# A helical minibinder against methylmalonyl-CoA epimerase

The target is a methylmalonyl-CoA epimerase from an unclassified member of the Caldilineaceae. Its site combines strands bearing hydrophobic and acidic side chains with flanking loops and helices.

Target sequence: MAEASVFKTVSGLGALHHVGLAASDRSAVVSLYRDLLGYELSHVDDVPSQKLEALVFSKGAERVEVLIPRSEDSVVGRFLAKRGPGMHHLCYAVADLDAAIAELVECGVQLTDTQPAQGLFGPVVFIHPKTAHGVMIELLQPD

Starting binder, 69 residues: MPPPETAEEFMEAYRELMREARRLEREADELDASGASPEESRRKRRAAMRVYRLARYMMLLWYLMELMN

Folding the sequences together gives this model.
């Protein structure tokens, strides 16, 4: 019964909001995005229990979130060792997240949770990895 | 509070954090309805937001583990 039928575009789907990357060299990342590409380093978040730092670079509507491991044995460190540095997620803006969730559920798209968590920019849900094809997909209703 | 290490533990941490954030929001809603303490209500909402943000990181890390499978 899990049909690979044609999906319909989610109502109210907007533009790509941000790209998520993993990288090990913090100073090189800052040099590239802030100094060469002209982004502002708009937010730095720390998750010490997971040996993880998150950097958000912003330039107008363009945003890059970079996950930096503080240790090779962290989850992000292991991800880098296995998959290398680079993109691991896309986040799309939606005008009405509750409506988008209802549509996705009705169409049989599995979310990791239908109850939104909160990102830096508003409430979020995630498409389940079963559907993700090697890239995490986050849907966000911007505040 | 031992840090999660397995995918299952990250998902469990996510669920606990979501429950905590929702409890904080309900407490803030009750304070707002009573009109008793706008400052305490705001503190609880800020705390809920921080807990939700940590929950998002648990989900991201769970997801990365699933992608590595």
């Amino acid at each position: 019964m899990a049909e690979a039928s044609v999906f319909k575009t989610v109502s109210g789907l907007g533009a790509l909001h941000h790209v998520g990357l993993a990288a090990s060299d913090r100073s090189a990342v800052v040099s590239l995005y802030r100094d060469l590409l002209g982004y502002e380093l708009s937010h730095v978040d720390d998750v010490p229990s997971q040996k993880l730092e998150a950097l958000v670079f912003s330039k107008g509507a363009e945003r890059v979130e970079v996950l930096i491991p503080r240790s090779e044995d962290s989850v992000v460190g292991r991800f880098l060792a296995k998959r290398g540095p680079g993109m691991h997620h896309l986040c799309y803006a939606v005008a009405d997240l509750d409506a988008a969730i209802a549509e996705l559920v009705e169409c049989g798209v599995q979310l990791t949770d239908t109850q939104p968590a909160q990102g830096l920019f508003g409430p979020v849900v995630f498409i389940h990895p079963k559907t993700a094809h090697g890239v995490m997909i986050e849907l966000l209703q911007p505040d | 509070m031992p840090p999660p290490e397995t995918a299952e533990e990250f998902m469990e941490a996510y669920r606990e954090l979501m429950r905590e954030a929702r409890r904080l929001e309900r407490e803030a809603d009750e304070l707002d309805a009573s009109g008793a303490s706008p400052e305490e209500s705001r503190r609880k909402r800020r705390a809920a937001m921080r807990v939700y943000r940590l929950a998002r990181y648990m989900m991201l890390l769970w997801y990365l583990m699933e992608l590595m499978n």

All structures and effects on binding here come from computation, not experiment. Each mutant is made from, and compared with, the reference: the best design so far, initially the starting binder. Replacements are always in the binder, whose second helix supplies most of the contacts.

## The strand surface and its borders

The mutant with Leu60Phe and Asn69Asp is inferior by the score. In helix 2, Leu60 rests on target Phe126 and Met136, and the ring additionally reaches His89 and Glu138, so more contact is not necessarily better. Binder residue 69 makes no lasting contact in either form.

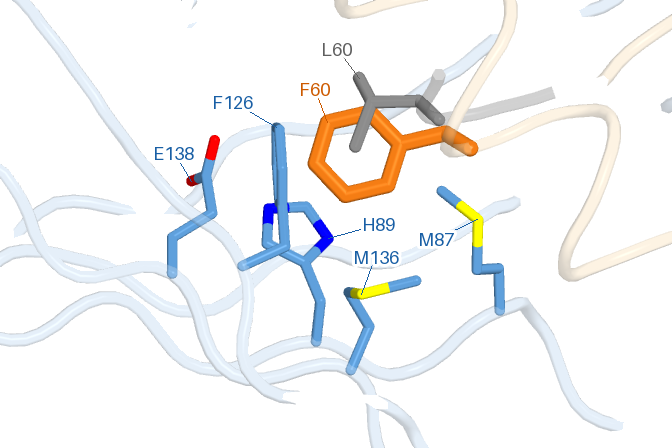
Leu60Phe beside target His89, Phe126, Met136 and Glu138, with the old side chain gray, the new one orange and the target's residues blue. Here and below, any dashes link polar atoms that lie close in one sampled model; the text counts only contacts that most of the models share.

Arg53Lys with Glu66Ala gives a predicted loss. Lysine trades arginine's packing on target Gln118 for a salt bridge to Asp45, while alanine settles against target Pro129. These contacts do not readily explain the loss.

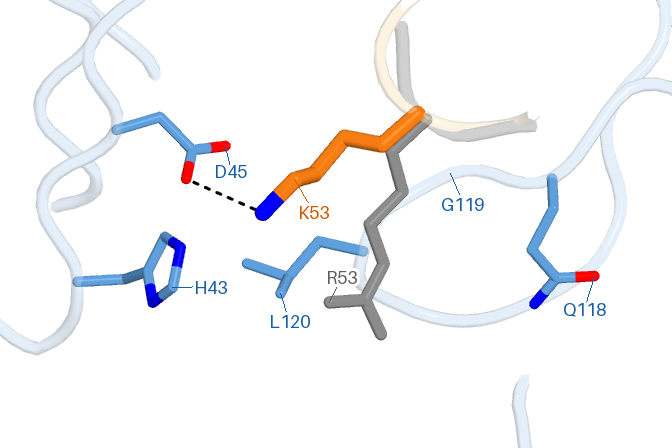
Arg53Lys near target Asp45 and Gln118.

Together, Arg22Ala, Leu60Gln and Leu67Glu are predicted to be deleterious. Binder Glu67 forms a salt bridge with target Arg83, and Gln60 hydrogen-bonds to target Glu65 but leaves Phe126. Ala22 gives up only a marginal contact. A polar amide may suit the hydrophobic patch poorly.

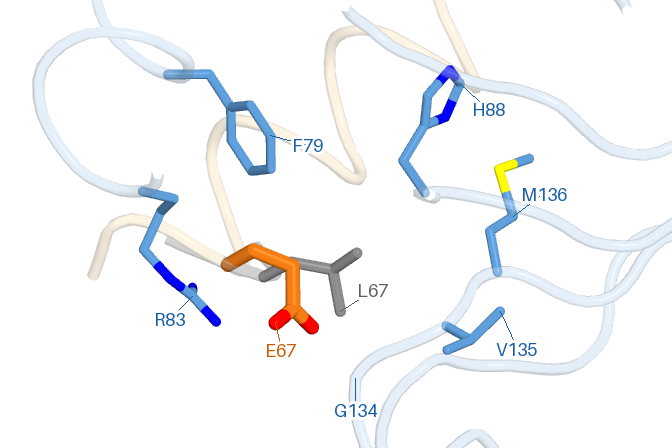
Leu67Glu among target Phe79, Arg83 and Gly134.

Arg53Leu with Met59Arg brings a large predicted loss. Leu53 moves from target Gln118 to Gly119 and Leu120, and Arg59 makes polar bonds to target Thr112 and Asp113. Meanwhile binder Arg56 loses its packing on target Val124 and Phe126, which may outweigh the new bonds.

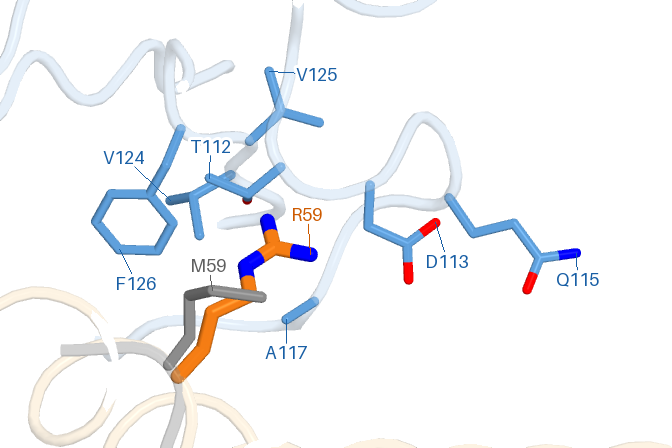
Met59Arg near target Thr112, Asp113 and Phe126.

## The loops and the acidic residues

The mutant with Met18Ala and Glu66Ile is expected to be a weaker binder. In helix 1, Met18 lies on target Gln115 and Ala117, which alanine is too short to reach. Ile66 packs against target Pro129, apparently without compensating.

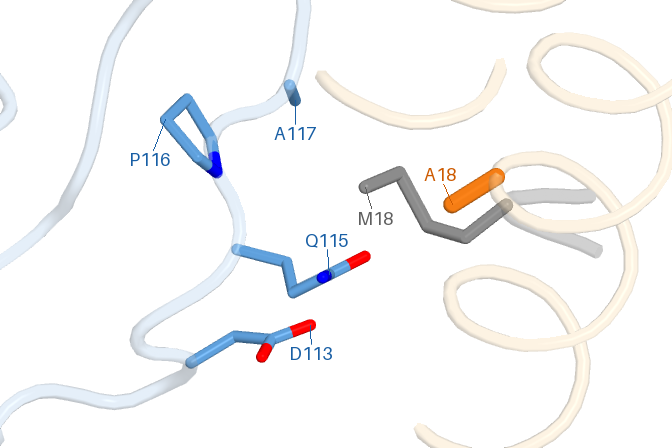
Met18Ala opposite target Gln115 and Ala117.

Arg53Glu with Arg56Lys is inferior by the score. Arg56 pairs with both target Glu65 and Glu138 and lies across Gln118, Val124 and Phe126, whereas lysine, lacking the broad guanidinium group, keeps only the Glu138 bridge. Glu53 also brings a like charge close to target Asp45. Either could be costly.

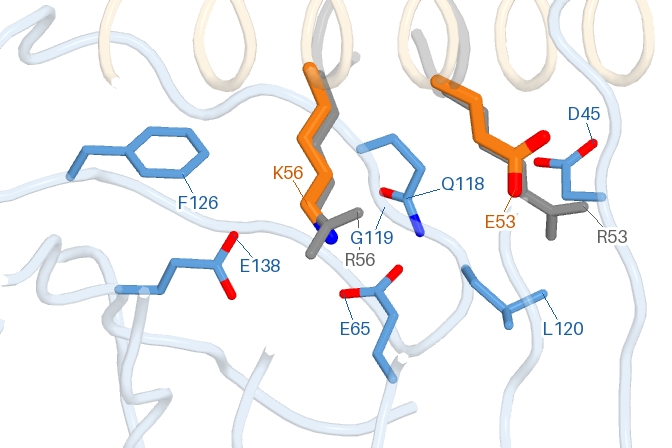
Arg56Lys and Arg53Glu with target Asp45, Glu65 and Glu138.

A predicted loss follows Met18His, Leu54Tyr and Trp62Arg. Binder Tyr54 gains packing on target Val47, but His18 leaves target Gln115 and Ala117, and Arg62 merely grazes Thr112 where tryptophan covered Thr112, His128 and Pro129. Poorer coverage of these target residues is a plausible cause.

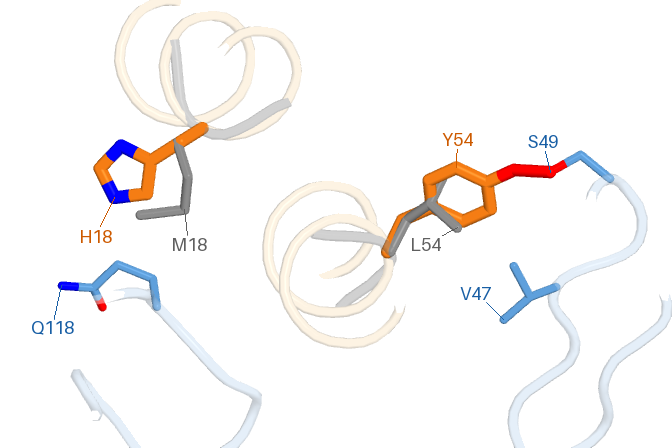
Met18His and Leu54Tyr near target Val47 and Gln118, with the old binder laid onto the new pose.

Arg53Ile with Met68Gly is predicted to be deleterious. Ile53 turns from target Gln118 to Asp45, Val47 and Ala54, while glycine abandons methionine's hold on target Arg78, Phe79 and Lys82. The binder shifts, suggesting that Met68 helps seat the end of helix 2.

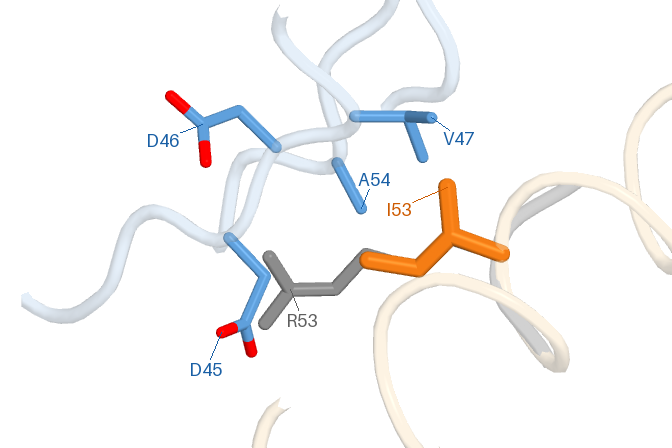
Arg53Ile against target Asp45, Val47 and Ala54, with the old binder laid onto the new pose.

## The middle of helix 2

Glu5Gln, Met49Tyr and Leu60Met give a predicted gain, and this mutant becomes the reference. Met60 keeps target Phe126 and Met136 and also reaches target Leu67, perhaps because an unbranched, flexible chain fits there well. Tyr49 packs on target Gln118 as methionine did, and Gln5 still only brushes target Arg78. No replacement can be credited alone.

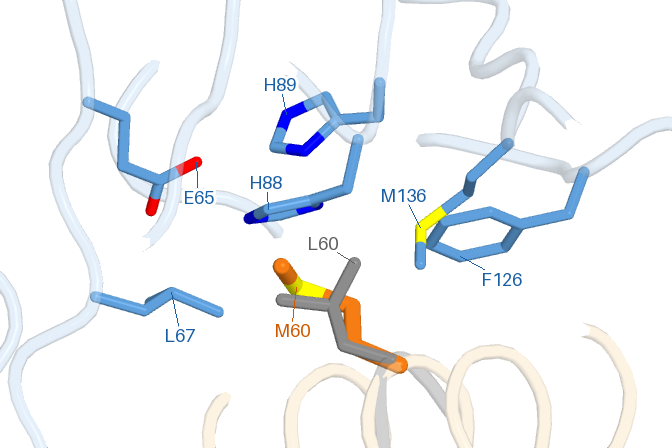
Leu60Met among target Leu67, Phe126 and Met136.

Arg22Lys with Tyr52His is predicted to be neutral, so the reference stands. Lys22 hydrogen-bonds to target Gln115, and His52 to the backbone of target Pro116 while retaining tyrosine's packing. Binder Met60 loses target Leu67, so the changes may cancel.

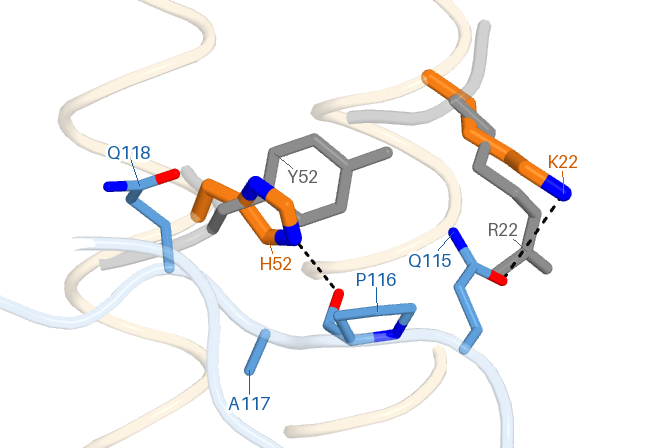
Tyr52His and Arg22Lys along target Gln115, Pro116, Ala117 and Gln118.

Tyr49Met, Tyr52Trp and Met60Leu yield a mutant that is inferior by the score. Met49 keeps target Gln118, but Leu60 no longer reaches target Leu67, and bulky Trp52 loses target Ala117. This fits a preference for Tyr49 or Met60, although the tryptophan could be responsible.

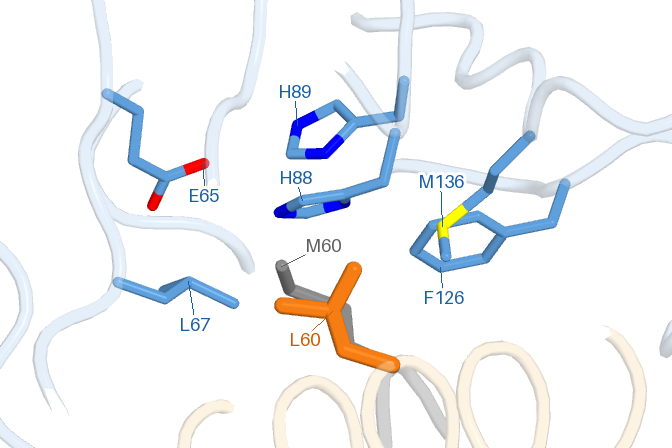
Met60Leu near target Leu67, Phe126 and Met136.

Arg56His with Tyr63Trp is expected to be a much weaker binder. Histidine hydrogen-bonds to target Glu138 but forms neither salt bridge. Trp63 slides toward target Gly134 and Val135, giving up Thr112, Phe126 and Ala132, along with tyrosine's hydrogen bond to the Ile127 backbone.

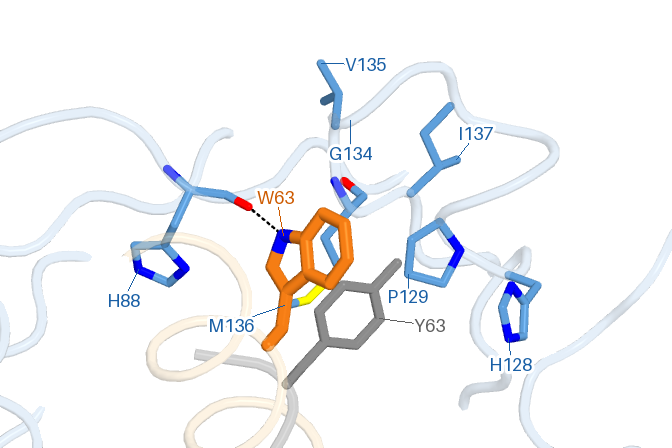
Tyr63Trp beside target Pro129, Gly134, Val135 and Met136.

Arg56Tyr with Trp62Thr also produces a large predicted loss. Tyr56 packs broadly and hydrogen-bonds to target Glu138, yet cannot neutralize the glutamates. Little Thr62 leaves target Thr112 and Pro129 altogether. Every replacement of binder Arg56 forfeits the bridge to target Glu65, a likely common cost.

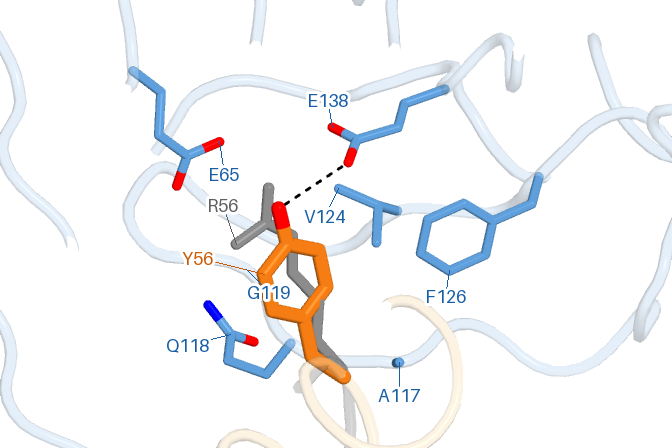
Arg56Tyr among target Glu65, Val124, Phe126 and Glu138.

## The target's helices and the binder's N-terminal region

Combined, Tyr49His, Leu61Glu and Leu67Met are predicted to be deleterious. His49 scarcely meets target Gln118, and Met67 lacks the backbone hydrogen bond to target Arg83. Glu61 keeps target Val75 but loses Gln50 and Leu52, and its charge probably suits this nonpolar spot badly. Binder Arg56 also loses target Glu65.

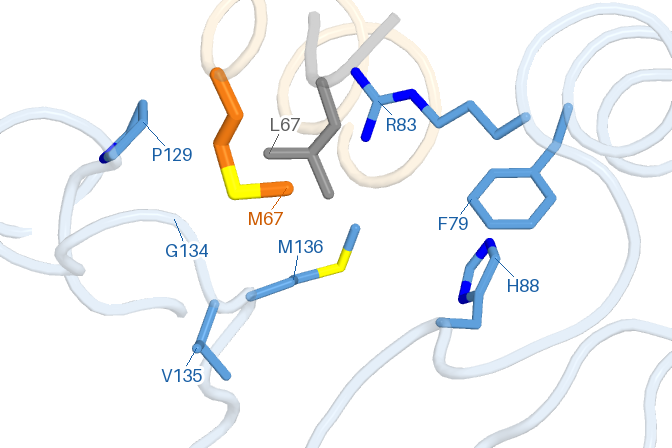
Leu67Met near target Arg83, Gly134 and Val135.

The mutant with Met1Gln and Phe10Ile is superior by the score and becomes the reference. Ile10 largely withdraws from phenylalanine's contacts with target Gln50 and Val75, and binder residue 1 stays unengaged. However, binder Pro4 now packs on target Arg78, while Gln5 hydrogen-bonds to target Gln50 and, through the backbone, Arg78. The smaller side chain may let this loop approach.

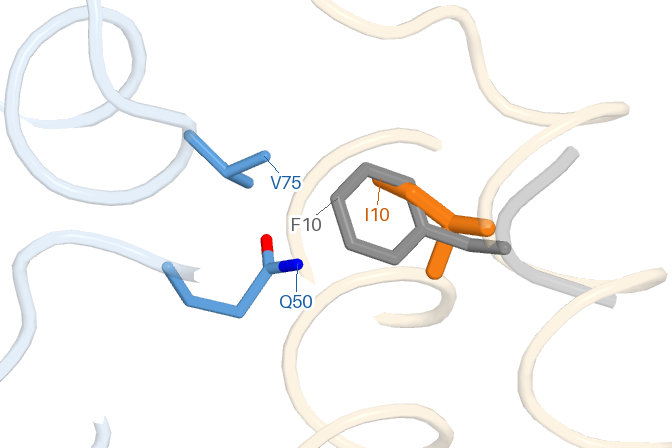
Phe10Ile opposite target Gln50 and Val75.

Ala7Pro with Leu31Asp leaves predicted binding about unchanged, and neither is kept. Both helix 1 positions lack lasting target contacts before and after, and the loss of binder Gln5's hydrogen bond to target Gln50 has no evident cost.

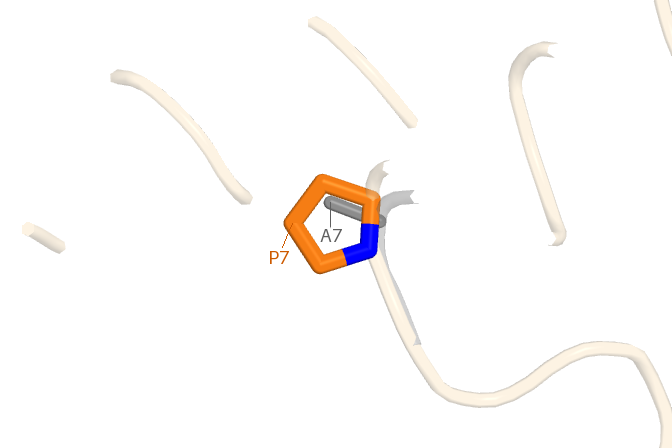
Ala7Pro, with no target residue close enough to be drawn.

## What the site asks of a binder

The best design carries Met1Gln, Glu5Gln, Phe10Ile, Met49Tyr and Leu60Met. It is far superior to the start by the score, and its interface is predicted with confidence.

Final binder: QPPPQTAEEIMEAYRELMREARRLEREADELDASGASPEESRRKRRAAYRVYRLARYMMMLWYLMELMN

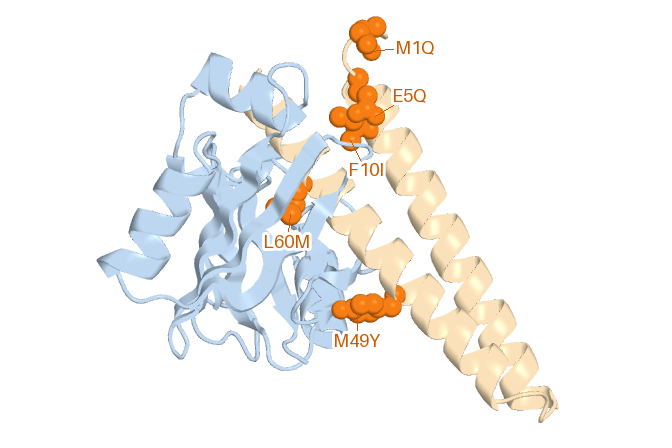
The whole final complex, with the target pale blue, the binder pale orange and side chains that differ from the start as orange spheres.

Because replacements came in groups, preferences at single positions are inferences. The predictions favor binder Arg56 bridging target Glu65 and Glu138, and Arg53 beside target Asp45 and Gln118. Next to them, they favor flexible, nonpolar Met59 and Met60 on target Phe126, and Tyr63 bonded to the target's Ile127 backbone.

Around this center, the favored binder has aromatic Tyr49 on target Gln118 and Trp62 on target Pro129, with hydrophobic Met18 on target Ala117, Leu61 on target Val75 and Met68 on target Phe79. A modest side chain at binder position 10 may leave room for the N-terminal loop.

The predictions argue against replacing the binder's Arg53 or Arg56, truncating its residues 18, 62 or 68, enlarging 60 or 63, and putting polar groups at 59 to 61. A new salt bridge or hydrogen bond is no assurance of a predicted gain, especially when existing packing is lost.